Reading a minibinder's interface with assembly factor 3

The target is NADH dehydrogenase [ubiquinone] 1 alpha subcomplex assembly factor 3 from Pseudomonadota, possibly a single domain of it: MDVSPFTAEGVYLIKGYGPGFIQVNQDRHDCSLIVGPGVLQTWALEPDAPLDRAALEPIVEMAPEMVLIGTGSAIRHLDPQVRQWLREVGIRVELVDTPNACRTYNFLVQEGRSFLAALVVLP

The starting design is a 64-residue minibinder: MEEVEVFFNPDEDERALAEIIRMLRRYRREYGEDEEERRPSVFVRELLRIFYRRFGREEFLEAQ

The site includes target strands bearing Lys15, Tyr17, Met66 and Glu94, and a helical face running from Asn100 to Glu111. The binder meets it with an extended N-terminal segment, two helices and the loop between them. All structures and binding effects here are computed rather than measured, and they may be mistaken. Mutations always refer to the binder, and each variant is made from and compared with the baseline, the best design so far.

Do p.Phe43Glu and p.Arg53Tyr give the target a stronger predicted partner than the starting design? No, a much weaker one, and the variant is set aside. In the binder's second helix, Phe43 rests against target Met66, Val67, Leu68, Glu94 and Leu108, while Arg53 forms a salt bridge with target Glu111. The variant cannot be placed reliably. A carboxylate probably suits the largely hydrophobic patch poorly, but losing the arginine's charge could also contribute.

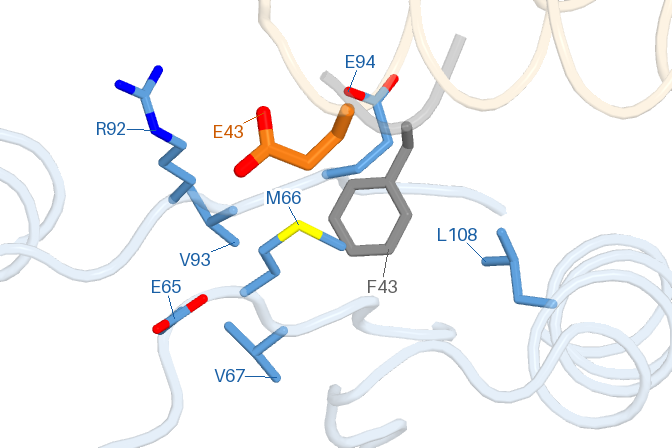
The p.Phe43Glu variant is laid onto the earlier pose near target Met66, Val67 and Leu108, with the old side chain gray, the new one orange and target residues blue. Only one of the repeated predictions is pictured each time, with dashes for its possible hydrogen bonds; the text counts only contacts that most of the models share.

Can p.Glu5Asp with p.Leu47Ala be regarded as beneficial for engaging the target? No, the pair is predicted to be detrimental and is dropped. Binder Glu5 only grazes target Lys15 and Gly16, whereas Leu47, in the second helix, sits against target Thr104 and Leu108. No dependable pose emerges, though a gap left by the small alanine is a plausible cause.

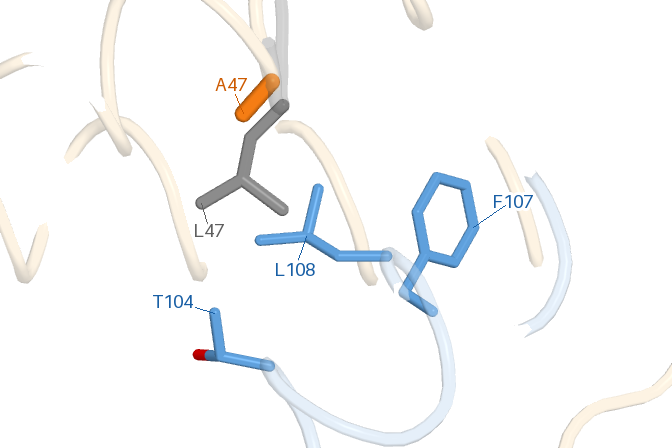
The site of p.Leu47Ala is shown with target Thr104, Phe107 and Leu108.

How would p.Leu24Lys and p.Glu37Gln change the interaction? They would be expected to weaken it, so the baseline stays. Leu24, in the binder's first helix, lies on target Glu94 and Val96, and loop residue Glu37 pairs with target Arg83 and Arg87. The new arrangement is uncertain. Putting a charge beside the valine may be costly, as may neutralizing the partner of two arginines.

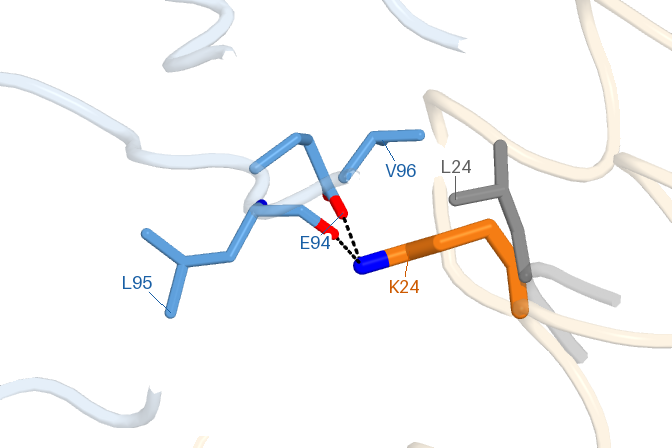
The site of p.Leu24Lys is shown with target Glu94, Leu95 and Val96.

Are p.Glu2Arg and p.Glu3Tyr expected to increase affinity? Yes, an increase is expected, and both enter the baseline. Binder position 2 only brushes the target before and after. At position 3, glutamate touches target Phe21 and forms a salt bridge with target Arg28. Tyrosine gives up that bridge but lies against target Gly16, Phe21 and Gln23, hydrogen bonding to Gln23 and the Lys15 backbone. Binder Val6 also reaches target Ile14. A ring with a polar tip seems well suited here, although the two mutations are not tested separately.

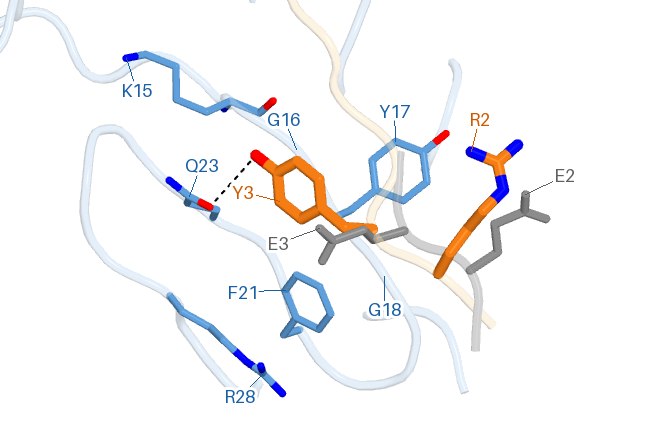
Mutations p.Glu3Tyr and p.Glu2Arg are shown with target Lys15, Gly16, Tyr17, Phe21, Gln23 and Arg28.

Do p.Val42Ile and p.Ile50Tyr give the target a stronger partner than this baseline? No, a far weaker one is predicted, and neither is kept. Both lie in the binder's second helix. Ile42 retains valine's contact with target Met66 and adds target Arg92, while Tyr50 touches target Phe107 and Glu111 just as isoleucine does. These contacts do not explain the decline.

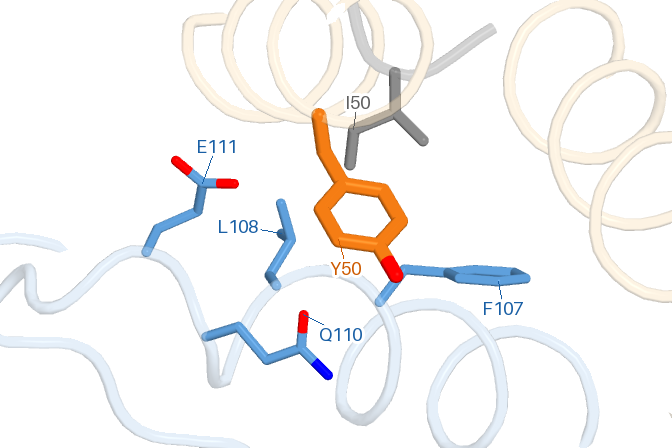
The site of p.Ile50Tyr is shown with target Phe107, Leu108, Gln110 and Glu111.

Can p.Leu24Met with p.Ile50Tyr be considered beneficial? No, the pair is modelled as strongly detrimental and is discarded. It alters binder contacts with target Glu94 and Val96 at one position and Phe107 and Glu111 at the other, and leaves no trustworthy pose. Tyr50 is shared with the previous variant, suggesting that its bulky ring fits less well than isoleucine.

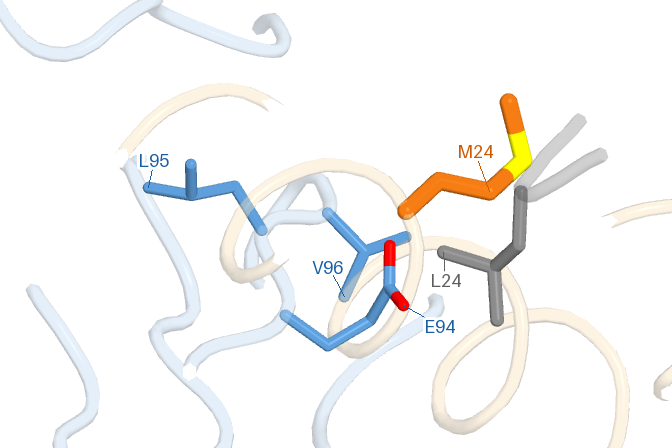
The p.Leu24Met variant is laid onto the earlier pose beside target Glu94, Leu95 and Val96.

How would p.Leu24Arg and p.Ile50Arg affect the interaction? They are predicted to weaken it greatly, and the baseline holds. Each arginine replaces a hydrophobic residue beside a target glutamate, Glu94 or Glu111, so salt bridges might seem likely. Yet no convincing complex forms. The original side chains also cover target Val96 and Phe107, and that nonpolar contact may matter more than charge pairing.

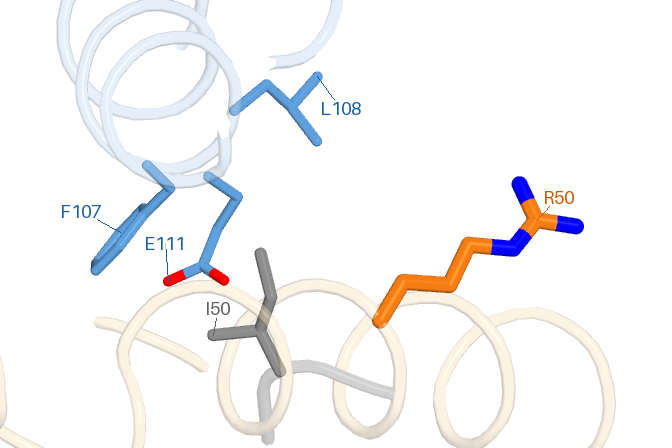
The p.Ile50Arg variant is laid onto the earlier pose beside target Phe107, Leu108 and Glu111.

Are p.Leu24Met, p.Val42Ile and p.Glu46Leu expected to raise affinity? Yes, a rise is expected, and all three are carried forward. Binder Met24 keeps leucine's contacts with target Glu94 and Val96, and Ile42 adds target Arg92 to Met66. In the second helix, Leu46 surrenders glutamate's salt bridge with target Arg113 but still touches it, and now reaches target Met66 and Leu108. Binder Arg28 gains a hydrogen bond to the backbone of target Val93. Broader hydrophobic coverage may explain the gain, though no single mutation can claim it. Seeing Met24 and Ile42 accepted here casts further suspicion on Tyr50.

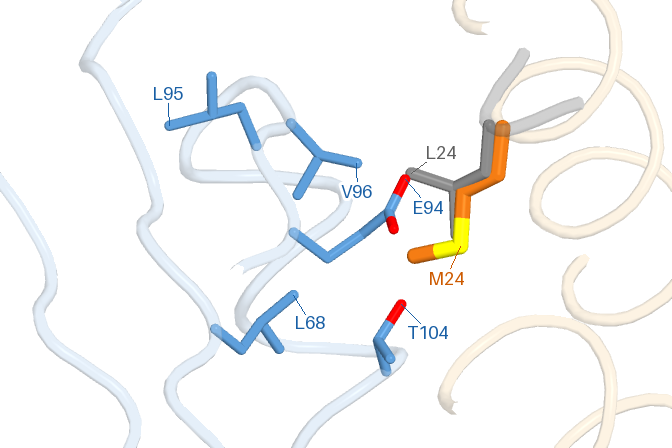
The site of p.Leu24Met is shown with target Leu68, Glu94, Val96 and Thr104.

Do p.Ile42Ser and p.Leu46Met give the target a stronger partner? No, the prediction is a weaker one, and they are not adopted. Binder Ser42 still touches target Met66, but swaps packing against target Arg92 for a hydrogen bond. Met46 has the same neighbors as leucine. The new bond perhaps cannot repay the lost nonpolar bulk, though methionine's flexibility could also count.

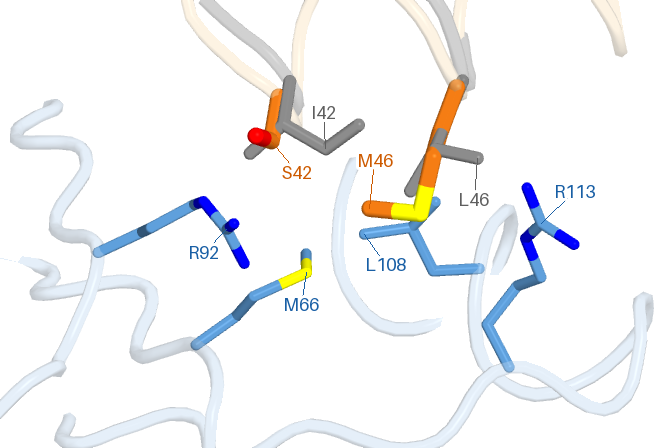
Mutations p.Leu46Met and p.Ile42Ser are shown with target Met66, Arg92, Leu108 and Arg113.

Can p.Arg2Thr, p.Met24Val and p.Glu36Trp be regarded as beneficial? No, they are predicted to be highly detrimental and are left behind. In the baseline, binder Arg2 skims the target and loop residue Glu36 has no lasting contact, while Met24 lies on target Glu94 and Val96. The variant's placement is unresolved. Short, branched valine may fill position 24 less well than leucine or methionine, but three simultaneous changes leave the cause open.

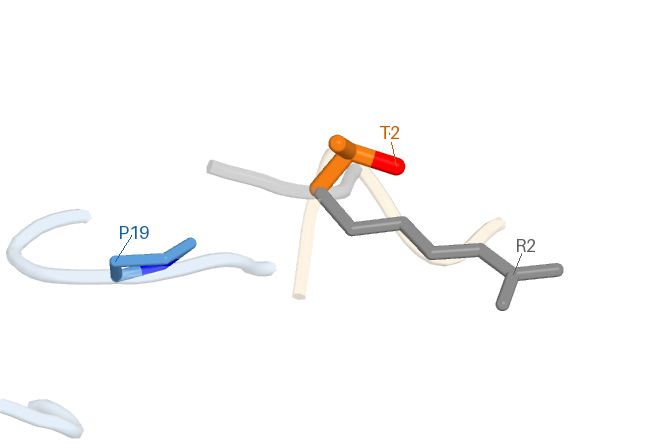
The site of p.Arg2Thr is shown with target Pro19.

How would p.Phe43Gln and p.Leu46Gln change the interaction? They would be expected to weaken it sharply, so neither stays. Both original binder residues cover target Met66 and Leu108, and with glutamines there is no credible pose. Even uncharged polar groups seem a poor replacement for this hydrophobic pair.

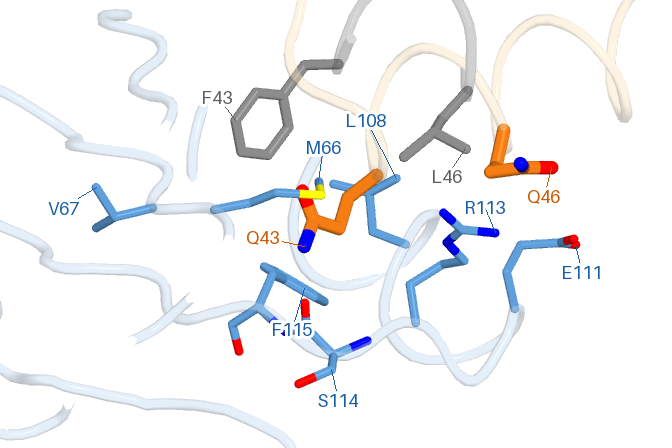
The variant with p.Phe43Gln and p.Leu46Gln is laid onto the earlier pose near target Met66, Val67, Leu108 and Arg113.

Are p.Asp13Lys and p.Glu33Leu expected to increase affinity? Yes, an increase is expected, and both join the baseline. In the binder's first helix, Lys13 touches target Phe107 as aspartate does. In the connecting loop, Leu33 replaces a salt bridge to target Arg83 with packing against Pro80 and Arg83. Leucine may suit the proline ring and the arginine's hydrocarbon stem, and lysine may suit the aromatic ring, but their shares cannot be separated.

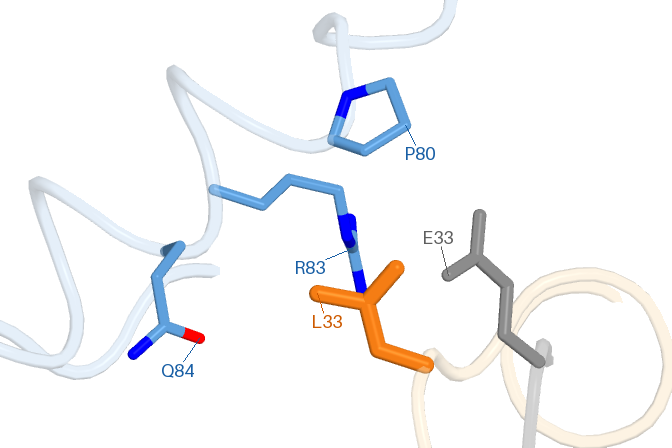
The site of p.Glu33Leu is shown with target Pro80, Arg83 and Gln84.

Do p.Val6Leu, p.Arg22Leu and p.Ile50Tyr give the target a stronger partner? No, a weaker one is predicted, and the baseline stands. Binder Leu6 keeps valine's backbone hydrogen bond to target Lys15 and its packing, adding target Cys102. Position 22 makes no persistent contact, and Tyr50 keeps isoleucine's neighbors. Elsewhere, binder Phe43 reaches target Phe115, but Tyr3 loses its packing on target Gln23 and binder Arg28 approaches the like-charged target Arg83. The larger side chains may be nudging the binder out of position.

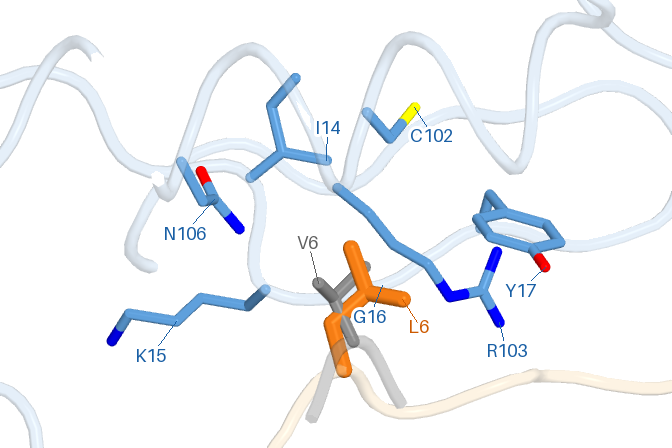
The site of p.Val6Leu is shown with target Ile14, Lys15, Tyr17, Cys102 and Arg103.

Can p.Met1Gly with p.Arg25Met be considered beneficial? No, the pair is predicted to be roughly inconsequential and is not retained. Glycine loses the binder's terminal contact with target Pro19, and position 25, in the first helix, has no stable target contact either way. Binder Ile50 gains target Leu108, while Arg54 loses its bridge to target Glu111. The lost contacts may be minor, or offset by the gain.

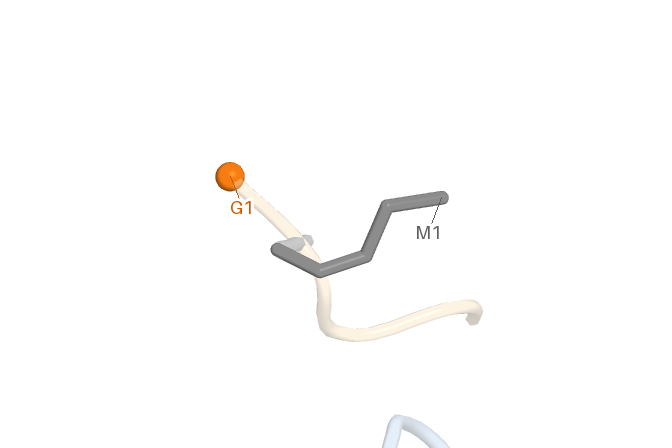
The site of p.Met1Gly is shown with the old binder laid onto the new pose and no target residue close enough to draw.

How would p.Val6Leu and p.Ile50Tyr alone change the interaction? They are predicted to weaken it and are not kept. Binder Leu6 again adds target Cys102, and Tyr50 stays on target Phe107 and Glu111. Contacts appear elsewhere, including a hydrogen bond from binder Tyr31 to target His77, but binder Arg28 loses its bond to target Val93 and binder Asp34 its bridge to target Arg87. The decline thus does not require the change at position 22.

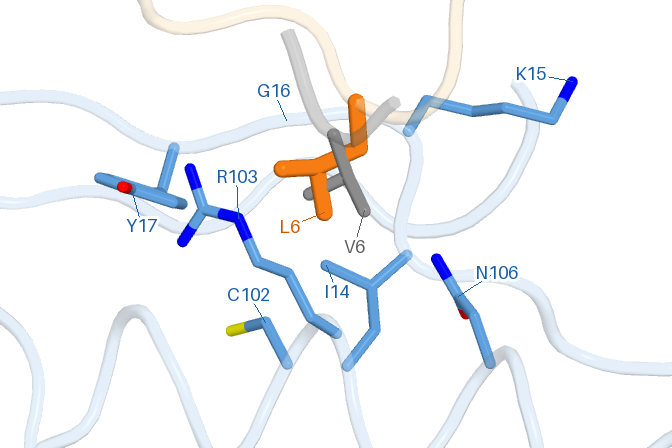
Mutation p.Val6Leu is shown among target Ile14, Lys15, Tyr17, Cys102 and Arg103.

Are p.Val6Leu and p.Ala18Gly expected to raise affinity? No, a decrease is expected, and the baseline is unchanged. Binder Leu6 gains target Cys102 but loses Tyr17. Although binder Ile20 and Met23 gain contacts, Tyr3 stops packing on target Gln23 and Phe7 leaves target Arg103 and Phe107. Leucine may disturb the N-terminal segment. Position 18 has no regular target contact, but glycine could loosen the first helix.

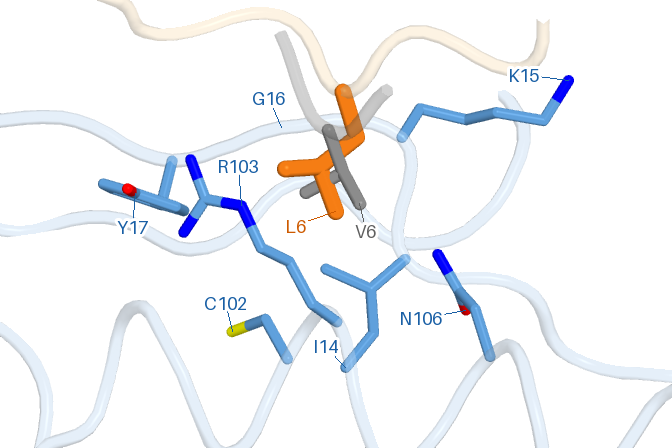
Mutation p.Val6Leu is drawn beside target Lys15, Tyr17, Cys102 and Arg103.

Do p.Ile50Ala and p.Arg53Tyr give the target a stronger partner? No, a much weaker one is predicted, and both are rejected. Binder Ala50 loses target Phe107 and scarcely reaches target Glu111, while Tyr53 gives up the Glu111 salt bridge without finding a steady replacement. Binder Arg39 also nears the like-charged target Arg92. Losing packing and charge pairing together probably loosens this part of the second helix.

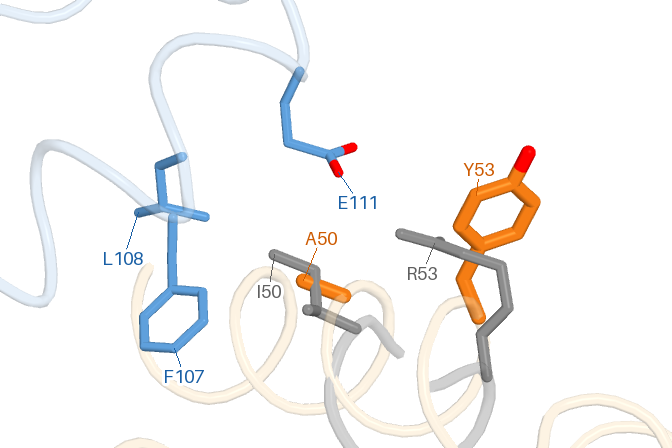
Mutations p.Ile50Ala and p.Arg53Tyr are shown with target Phe107, Leu108 and Glu111.

Can p.Glu5Asn with p.Phe43Gln be regarded as beneficial? No, the pair is modelled as severely detrimental and is dropped, with no reliable pose. Binder Glu5 is marginal to the interface, whereas Phe43 covers the patch around target Met66, Leu68 and Leu108. Every variant with a polar residue at 43 fares far worse, which suggests that the phenylalanine is an anchor.

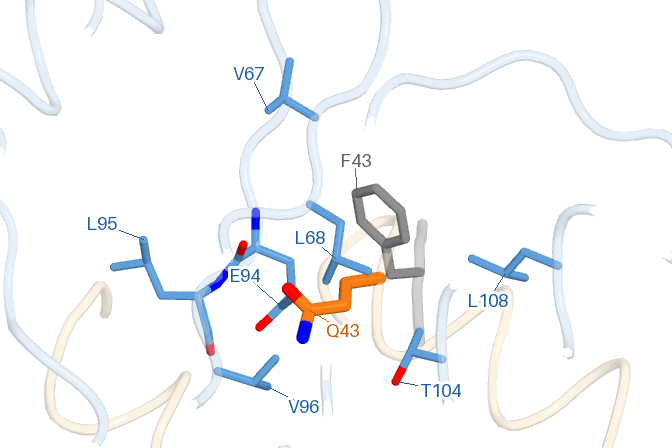
The p.Phe43Gln variant is laid onto the earlier pose near target Val67, Leu68, Glu94 and Leu108.

The best design carries p.Glu2Arg, p.Glu3Tyr, p.Asp13Lys, p.Leu24Met, p.Glu33Leu, p.Val42Ile and p.Glu46Leu. It has a confidently modelled interface and is predicted to bind far better than the starting design: MRYVEVFFNPDEKERALAEIIRMMRRYRREYGLDEEERRPSIFVRLLLRIFYRRFGREEFLEAQ

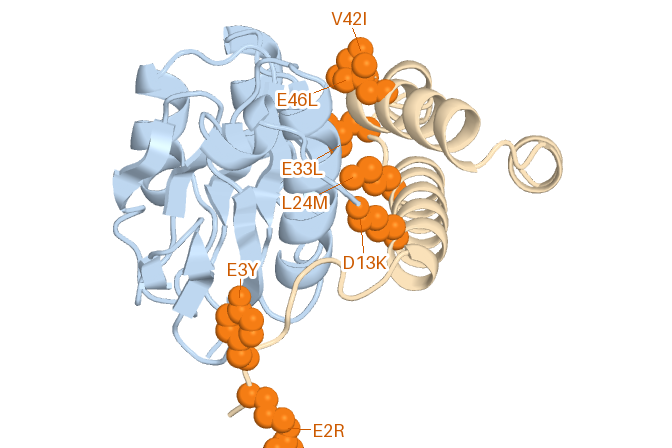
The whole final complex shows the target in pale blue, the binder in pale orange and the side chains that differ from the start as orange spheres.

For this target, the predictions favor a hydrophobic second helix, with binder Ile42, Phe43, Leu46 and Leu47 covering the surface around target Met66 and Leu108. They favor isoleucine at binder position 50 against target Phe107, a positive Arg53 beside target Glu111, and methionine or leucine at 24 over target Val96. The preferred N-terminal segment pairs its backbone with target Lys15 and Tyr17, carrying tyrosine at 3 and a compact valine at 6. In the connecting loop, binder Leu33 and the acidic Asp34 and Glu37 suit target Pro80, Arg83 and Arg87.

Because mutations are always tested in groups, these preferences are inferences. The predictions argue against polar residues at binder position 43, positive charge at 24, shrinking 42 or 47, leucine at 6, and tyrosine, arginine or alanine at 50. Beside a charged target residue, they often favor nonpolar packing over a salt bridge when hydrophobic surface is also within reach.